Scientist: The target is a lipoprotein, with this sequence: MRQPMMLIALSALGACASPLPPVDPKQAWVDLYTMTPGRVIMADRLDGKRLDDGRYFQVTPGKHELVVRFDYEIYSGGIMSEPRDRTCYLTVRFDNFKAGERYRLEARAPVMEPQVLLYDADRKVVVNEPSDVFCIP

The starting minibinder is: SYERIDRLEYHIGRLIEALERMGDLAAARELLREYDRLFLRAQETGDYARYIRELEALIAKWRAYLAQSARGRALLRQIQ

In silico complex, binder last:
């Protein structure tokens, strides 16, 4: 880097990409996934508590409520209109998280309608719709 | 593997997006409906080898549909 201050600033920005914490075998790990570029999915709340790290969930066995923030583009109909951004908060409730298992929570927005799926380790869908949806707009 | 399924499903999502960008929402909904049927069958049967073949065929069908117009061909170039 040309200057130490610039390196420090880049390092500070890169600190948001720090290594994931180690997987706890007594908990369930939940990966976050979205199908297409330009979409963003982040862990927002776990059991009503705001999360500091939006890259994953790690939860104790049993029942939990997961909220993800999902950002995507909508095409508002006009011919060649510019896409607009939409942010949705999608709530997923699942009763049977198991220790040592790895799940995947996927968000998508086919035809502009938000969807969420929770997969278990065998790619079996164990939740196929959100229990609550709140979008802006 | 699940990686291959992920890539095929990604491609389906990009085709749906292309149809949306063209304003062809009826086509986008039809593709989504066809995909949902294949997905549900795979979940019910666990036959992922069949699912892969079905997704490949579905992709080929809808790429051909998009290739029928200059706008569709332009959008297809953006999907790779």

Every structure and outcome here is a computed prediction, not an experimental measurement.

If the starting design, our first reference, acquires Y35V, which way does binding move?

Colleague: Downward, most likely, and a long way. Binder Tyr35, in helix 2, lies against the target's Arg108 and hydrogen bonds to it. With valine, the complex has no reliably predicted arrangement. Presumably the short, branched side chain cannot replace tyrosine's ring and hydroxyl.

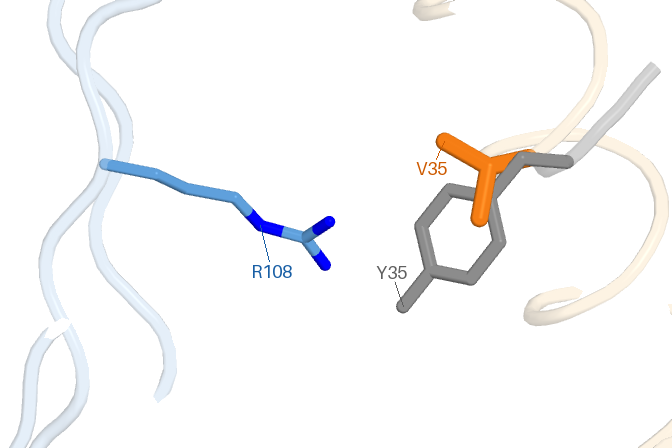
Y35V beside target Arg108, with the old side chain gray, the new one orange and the target's residues blue. In every panel, a dashed line is a polar contact in that particular model; the text counts only contacts that most of the models share.

Scientist: Would Y48F, in helix 3, make the binder better?

Colleague: Probably not; it looks about the same. Tyr48 only grazes the target's Asp122 and Arg123, and phenylalanine still grazes Arg123. The hydroxyl seems to contribute little in this design, and the reference keeps its tyrosine.

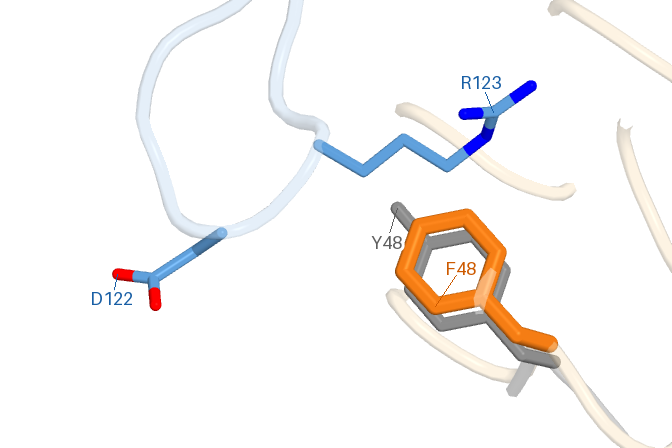
Y48F with target Asp122 and Arg123.

Scientist: Does E17S, in helix 1, improve recognition of the target?

Colleague: No, predicted recognition is essentially unaffected. Glu17 forms a salt bridge with target Arg39 and a hydrogen bond with target Tyr75, but also sits near the target's negatively charged Glu73. Serine makes no lasting contact, and binder Tyr10 loses touch with target Thr36. The lost attraction and the relieved repulsion may roughly cancel. Glu17 stays.

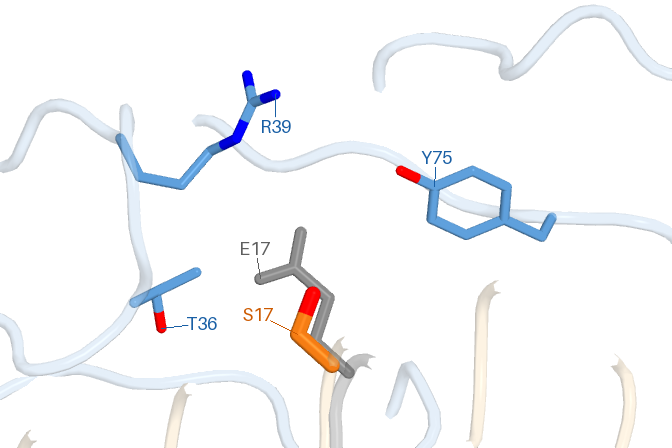
E17S with target Thr36, Arg39 and Tyr75.

Scientist: I wonder whether D6E, also in helix 1, makes this a weaker binder.

Colleague: Yes, it is predicted to be weaker. Asp6 forms salt bridges with two target arginines, Arg104 and Arg123. Glutamate keeps the charge, yet the binder's placement becomes uncertain. That suggests length matters too, with the extra methylene putting the carboxylate in a less suitable spot.

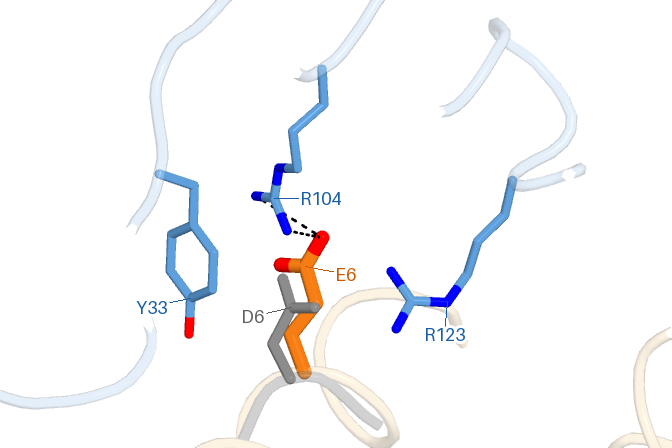
D6E with target Tyr33, Arg104 and Arg123.

Scientist: If A28L is made in helix 2, does binding suffer?

Colleague: Yes, predicted binding suffers badly. Ala28 only brushes the target's Val111, and with leucine no dependable binding arrangement emerges. A light contact need not mean spare room: the larger side chain may crowd the target loop or the binder's own helices.

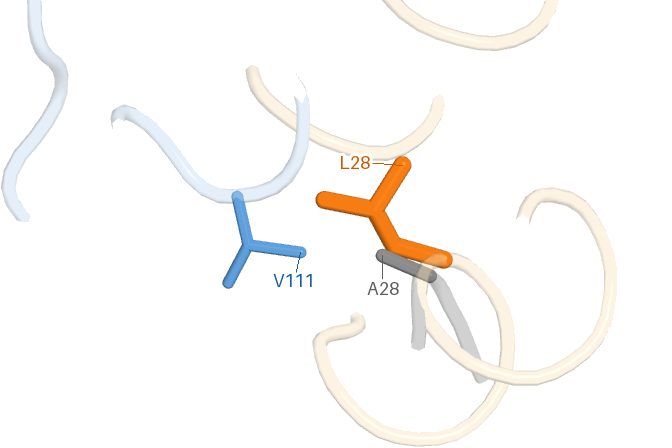
A28L beside target Val111.

Scientist: Would E20V, in helix 1, be worth keeping for binding?

Colleague: Yes, computed binding improves with it. Glu20 rests against target Val111 and hydrogen bonds to its backbone. Valine gives up that bond but nestles against the target's Tyr75, Val111 and Met112, while binder Tyr10 loses contact with target Thr36. The largely nonpolar patch around Val111 probably suits a hydrophobic side chain better than a carboxylate, which is costly to take out of water. The E20V design becomes the reference.

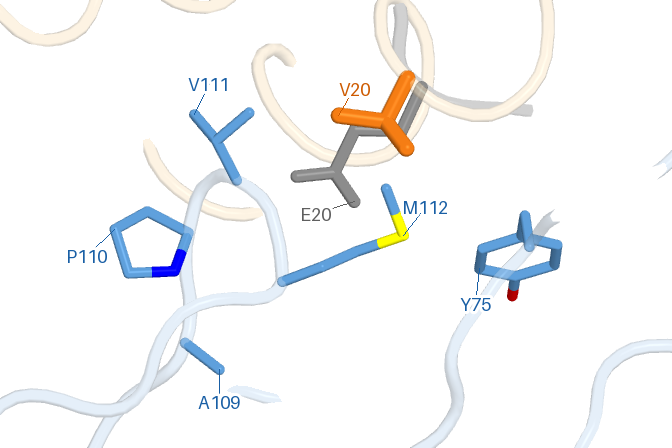
E20V with target Tyr75, Ala109, Pro110, Val111 and Met112.

Scientist: Suppose that reference acquires Q43R, in helix 2. Where does binding go?

Colleague: Sharply downward, most likely. Gln43 hydrogen bonds to the backbone of target Arg123 and Val125 and leans on Val125, while its own backbone bonds to target Lys124. With arginine, the binder cannot be placed with confidence. Arginine is longer and lacks glutamine's acceptor oxygen, so it probably fits that backbone poorly, and it brings positive charge to an already positive loop.

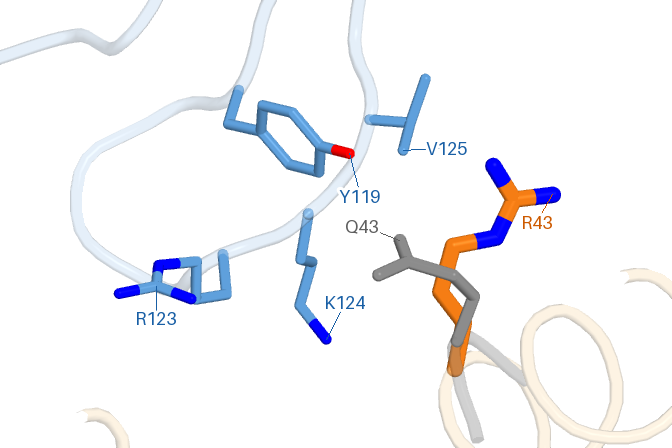
Q43R with target Tyr119, Arg123, Lys124 and Val125.

Scientist: Would L32T, in the same helix, make a better binder?

Colleague: Probably not; it looks worse. Both leucine and threonine touch the target's Pro110. The variant even adds contacts, from binder Tyr10 and Arg14 to target Thr36 and from binder Tyr35 to target Arg108, so the contacts don't explain the decline. Threonine's smaller nonpolar surface or its lower preference for helices might.

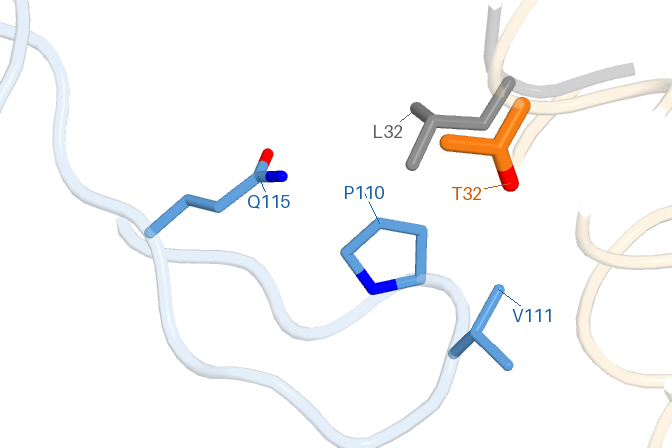
L32T with target Pro110, Val111 and Gln115.

Scientist: Does Y2F, in the binder's opening loop, confer better recognition?

Colleague: No, modelled recognition stays about level. Tyr2 lies against target Arg123, and phenylalanine lies against both that residue and the neighboring Asp122. Either ring appears to serve, and the reference retains Tyr2.

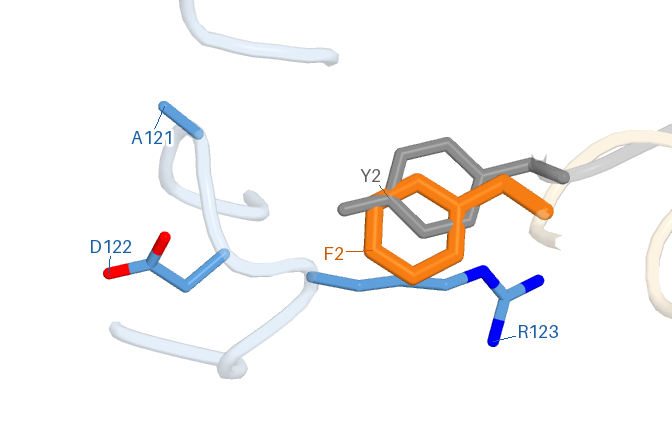
Y2F with target Ala121, Asp122 and Arg123.

Scientist: Can you tell me whether Q43K weakens the binder?

Colleague: Yes, it is expected to be far weaker. Where Gln43 bonds to the backbone of target Arg123 and Val125, lysine leaves the whole docking arrangement in doubt. Like arginine, it is positive and its side chain can only donate hydrogen bonds, so it is probably a poor substitute for the neutral amide.

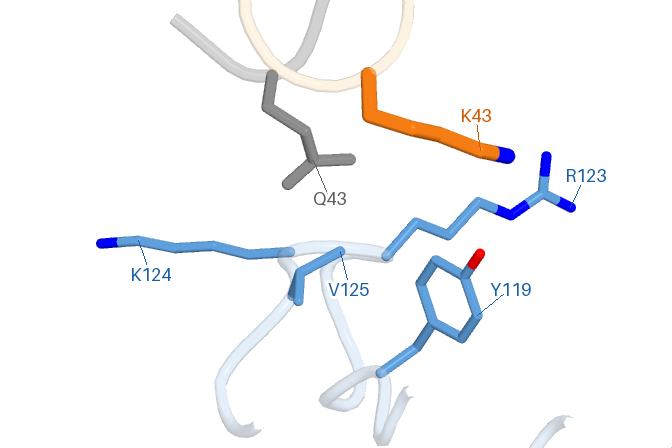
Q43K with target Tyr119, Arg123, Lys124 and Val125.

Scientist: Would binding suffer with I16P, in helix 1?

Colleague: Yes, severely, according to the prediction. Ile16 sits against the target's Pro110, and the proline variant finds no convincing position on the target. Proline lacks the backbone NH that a helix uses for hydrogen bonding, so it may distort this interface helix as well as remove a hydrophobic contact.

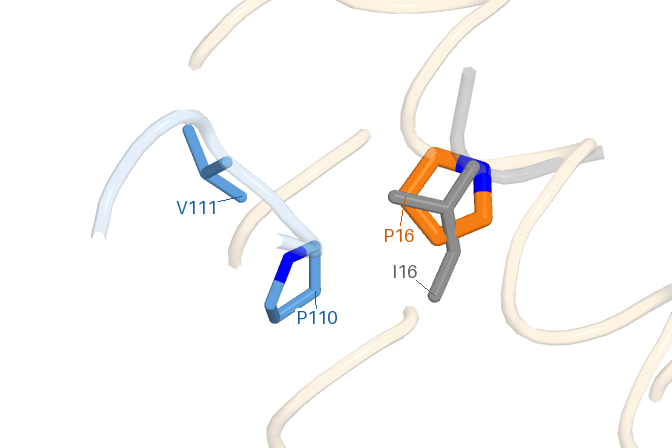
I16P with target Pro110 and Val111.

Scientist: If Y10L is adopted in that helix, is it worth keeping?

Colleague: Not especially; predicted binding barely changes. Tyr10 covers the target's Met35 and Pro37, and leucine covers the same pair. Nonpolar surface seems to be enough here, whether aromatic or not. Tyr10 remains in the reference.

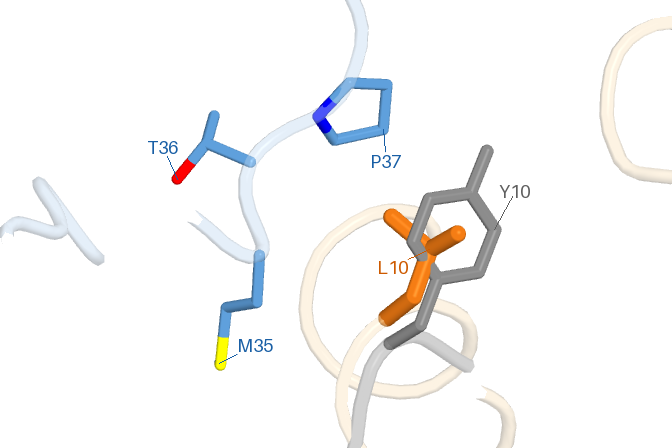
Y10L with target Met35, Thr36 and Pro37.

Scientist: Which direction does binding take if the reference acquires Q43W?

Colleague: Most likely downward, by a lot. Gln43's hydrogen bonds to the target loop from Arg123 to Val125 give way to a complex too uncertain to interpret. Tryptophan is uncharged, so positive charge cannot explain every loss at this position. The likelier common cause is that none of these replacements matches the size and bonding pattern of glutamine.

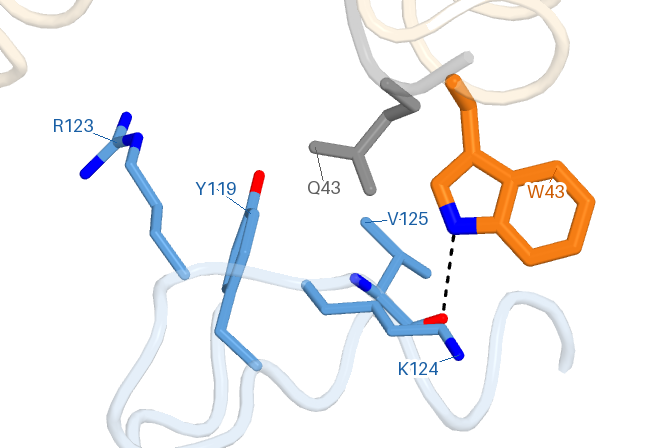
Q43W with target Tyr119, Arg123, Lys124 and Val125.

Scientist: Would A28V improve the binder?

Colleague: Probably not; it looks far worse. Alanine just reaches target Val111, whereas valine, like leucine, yields no trustworthy placement. That even this modest enlargement fares so poorly suggests that space around binder position 28 is tight.

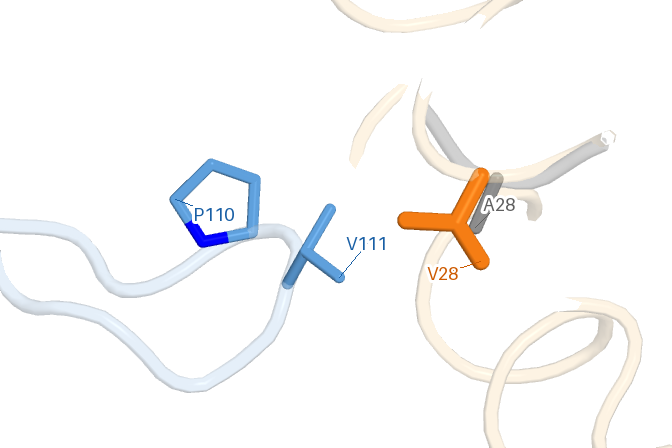
A28V, laid onto the earlier design's pose, with target Pro110 and Val111.

Scientist: Does G13F, in helix 1, give improved recognition of the target?

Colleague: Yes, predicted recognition improves greatly. Gly13 hardly reaches target Met35, while phenylalanine spreads across the target's Met35, Arg108 and Pro110. The ring probably fills a space that glycine leaves empty, and replacing glycine may also steady the helix. Binder Tyr35 loses its hydrogen bond to Arg108, apparently an affordable cost. The reference now carries E20V+G13F.

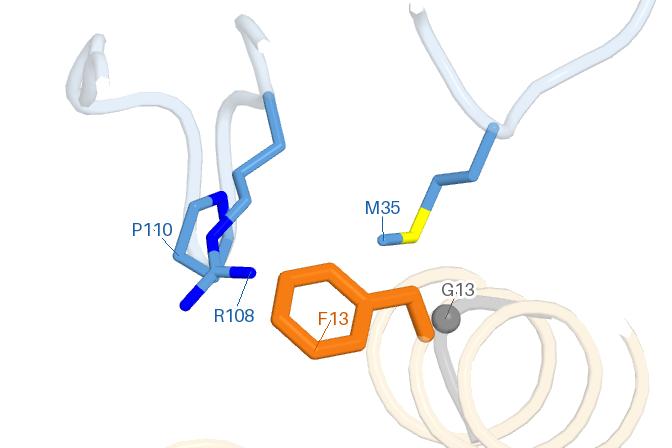
G13F with target Met35, Arg108 and Pro110.

Scientist: I wonder if F39H, in helix 2, makes it a weaker binder.

Colleague: Not weaker; it is predicted to be stronger, in fact. Phe39 presses against the target's Tyr119 and Val125. Histidine trades those contacts for a hydrogen bond to Tyr119, and binder Gln43 gains a contact with target Lys124. A smaller, polar ring may be a better partner for the tyrosine's hydroxyl. F39H joins the reference.

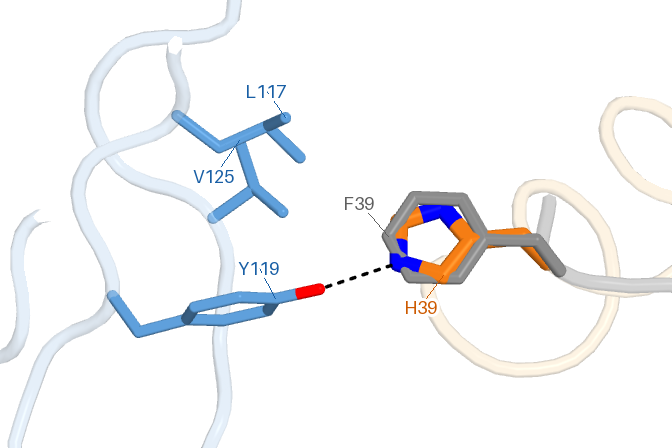
F39H with target Leu117, Tyr119 and Val125.

Scientist: If D6E is made in this reference, does binding suffer?

Colleague: Yes, computed binding suffers here too. This time Glu6 retains aspartate's salt bridges to target Arg104 and Arg123. However, binder Tyr2 and Tyr48 lose the hydrogen bonds they make in this reference to the backbone of target Asp122 and Arg123, respectively. Binder Glu9 is no longer close to the like-charged target Glu106, but that seems not to compensate. Accommodating the longer side chain may disturb the surrounding fit.

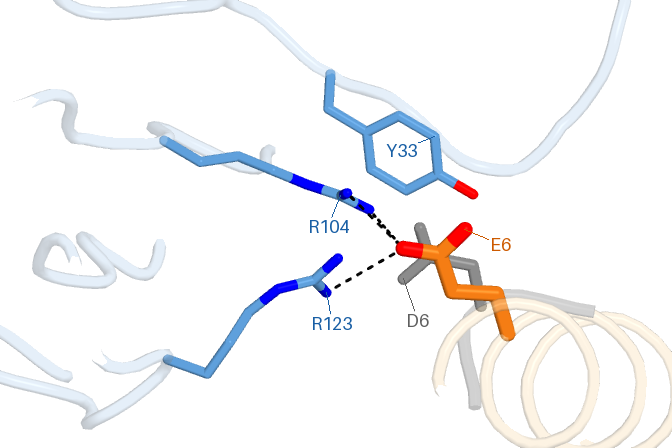
D6E with target Tyr33, Arg104 and Arg123.

Scientist: Would F13V be worth adopting?

Colleague: No, predicted binding declines steeply. Phe13 spans target Met35, Arg108 and Pro110, but valine reaches only Met35. Binder Gln43 also stops resting on target Lys124, and binder Tyr48 loses its bond to the backbone of target Arg123. In exchange, binder Tyr35 regains its bond to Arg108, binder Leu32 meets target Val111, and binder Glu17 is no longer near target Glu73. Those changes apparently cannot make up for the missing ring.

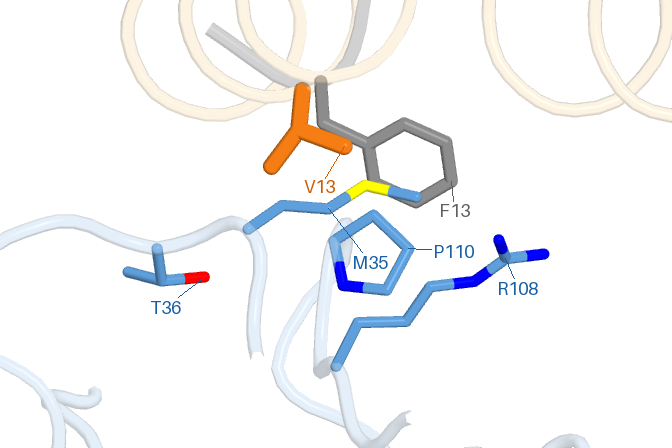
F13V with target Met35, Thr36, Arg108 and Pro110.

Scientist: Which design ranks best overall?

Colleague: The one carrying G13F+E20V+F39H, which ranks far above the start and has a confidently predicted interface. Its sequence is: SYERIDRLEYHIFRLIEALVRMGDLAAARELLREYDRLHLRAQETGDYARYIRELEALIAKWRAYLAQSARGRALLRQIQ

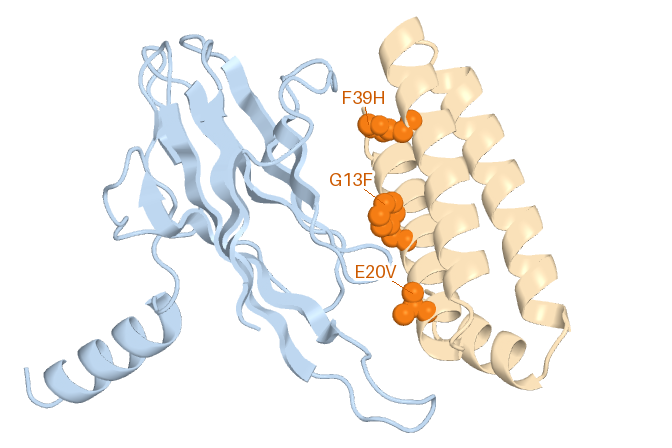
The whole final complex, with the target pale blue, the binder pale orange and the side chains that differ from the start as orange spheres.

Scientist: So what does this target want from a binder?

Colleague: The predictions favor hydrophobic coverage of the target's Met35 and its loop from Pro110 to Met112. On the binder, that means a broad ring at position 13 and a nonpolar side chain such as valine at 20, supported by Ile16 and Leu32. They also favor closely fitted polar groups: Asp6 for target Arg104 and Arg123, His39 for target Tyr119, and Gln43 for the backbone of target Arg123 and Val125.

Binder positions 2, 10, 17 and 48 look more forgiving, though each is judged on a single substitution in an earlier design. The things to avoid are enlarging Ala28, lengthening Asp6, putting proline at 16, shrinking Phe13 or Leu32, and replacing Gln43 with a positive or bulky side chain. Tyr35 is also best kept: it makes no steady target contact in the final design, but valine there is predicted to weaken the starting binder greatly.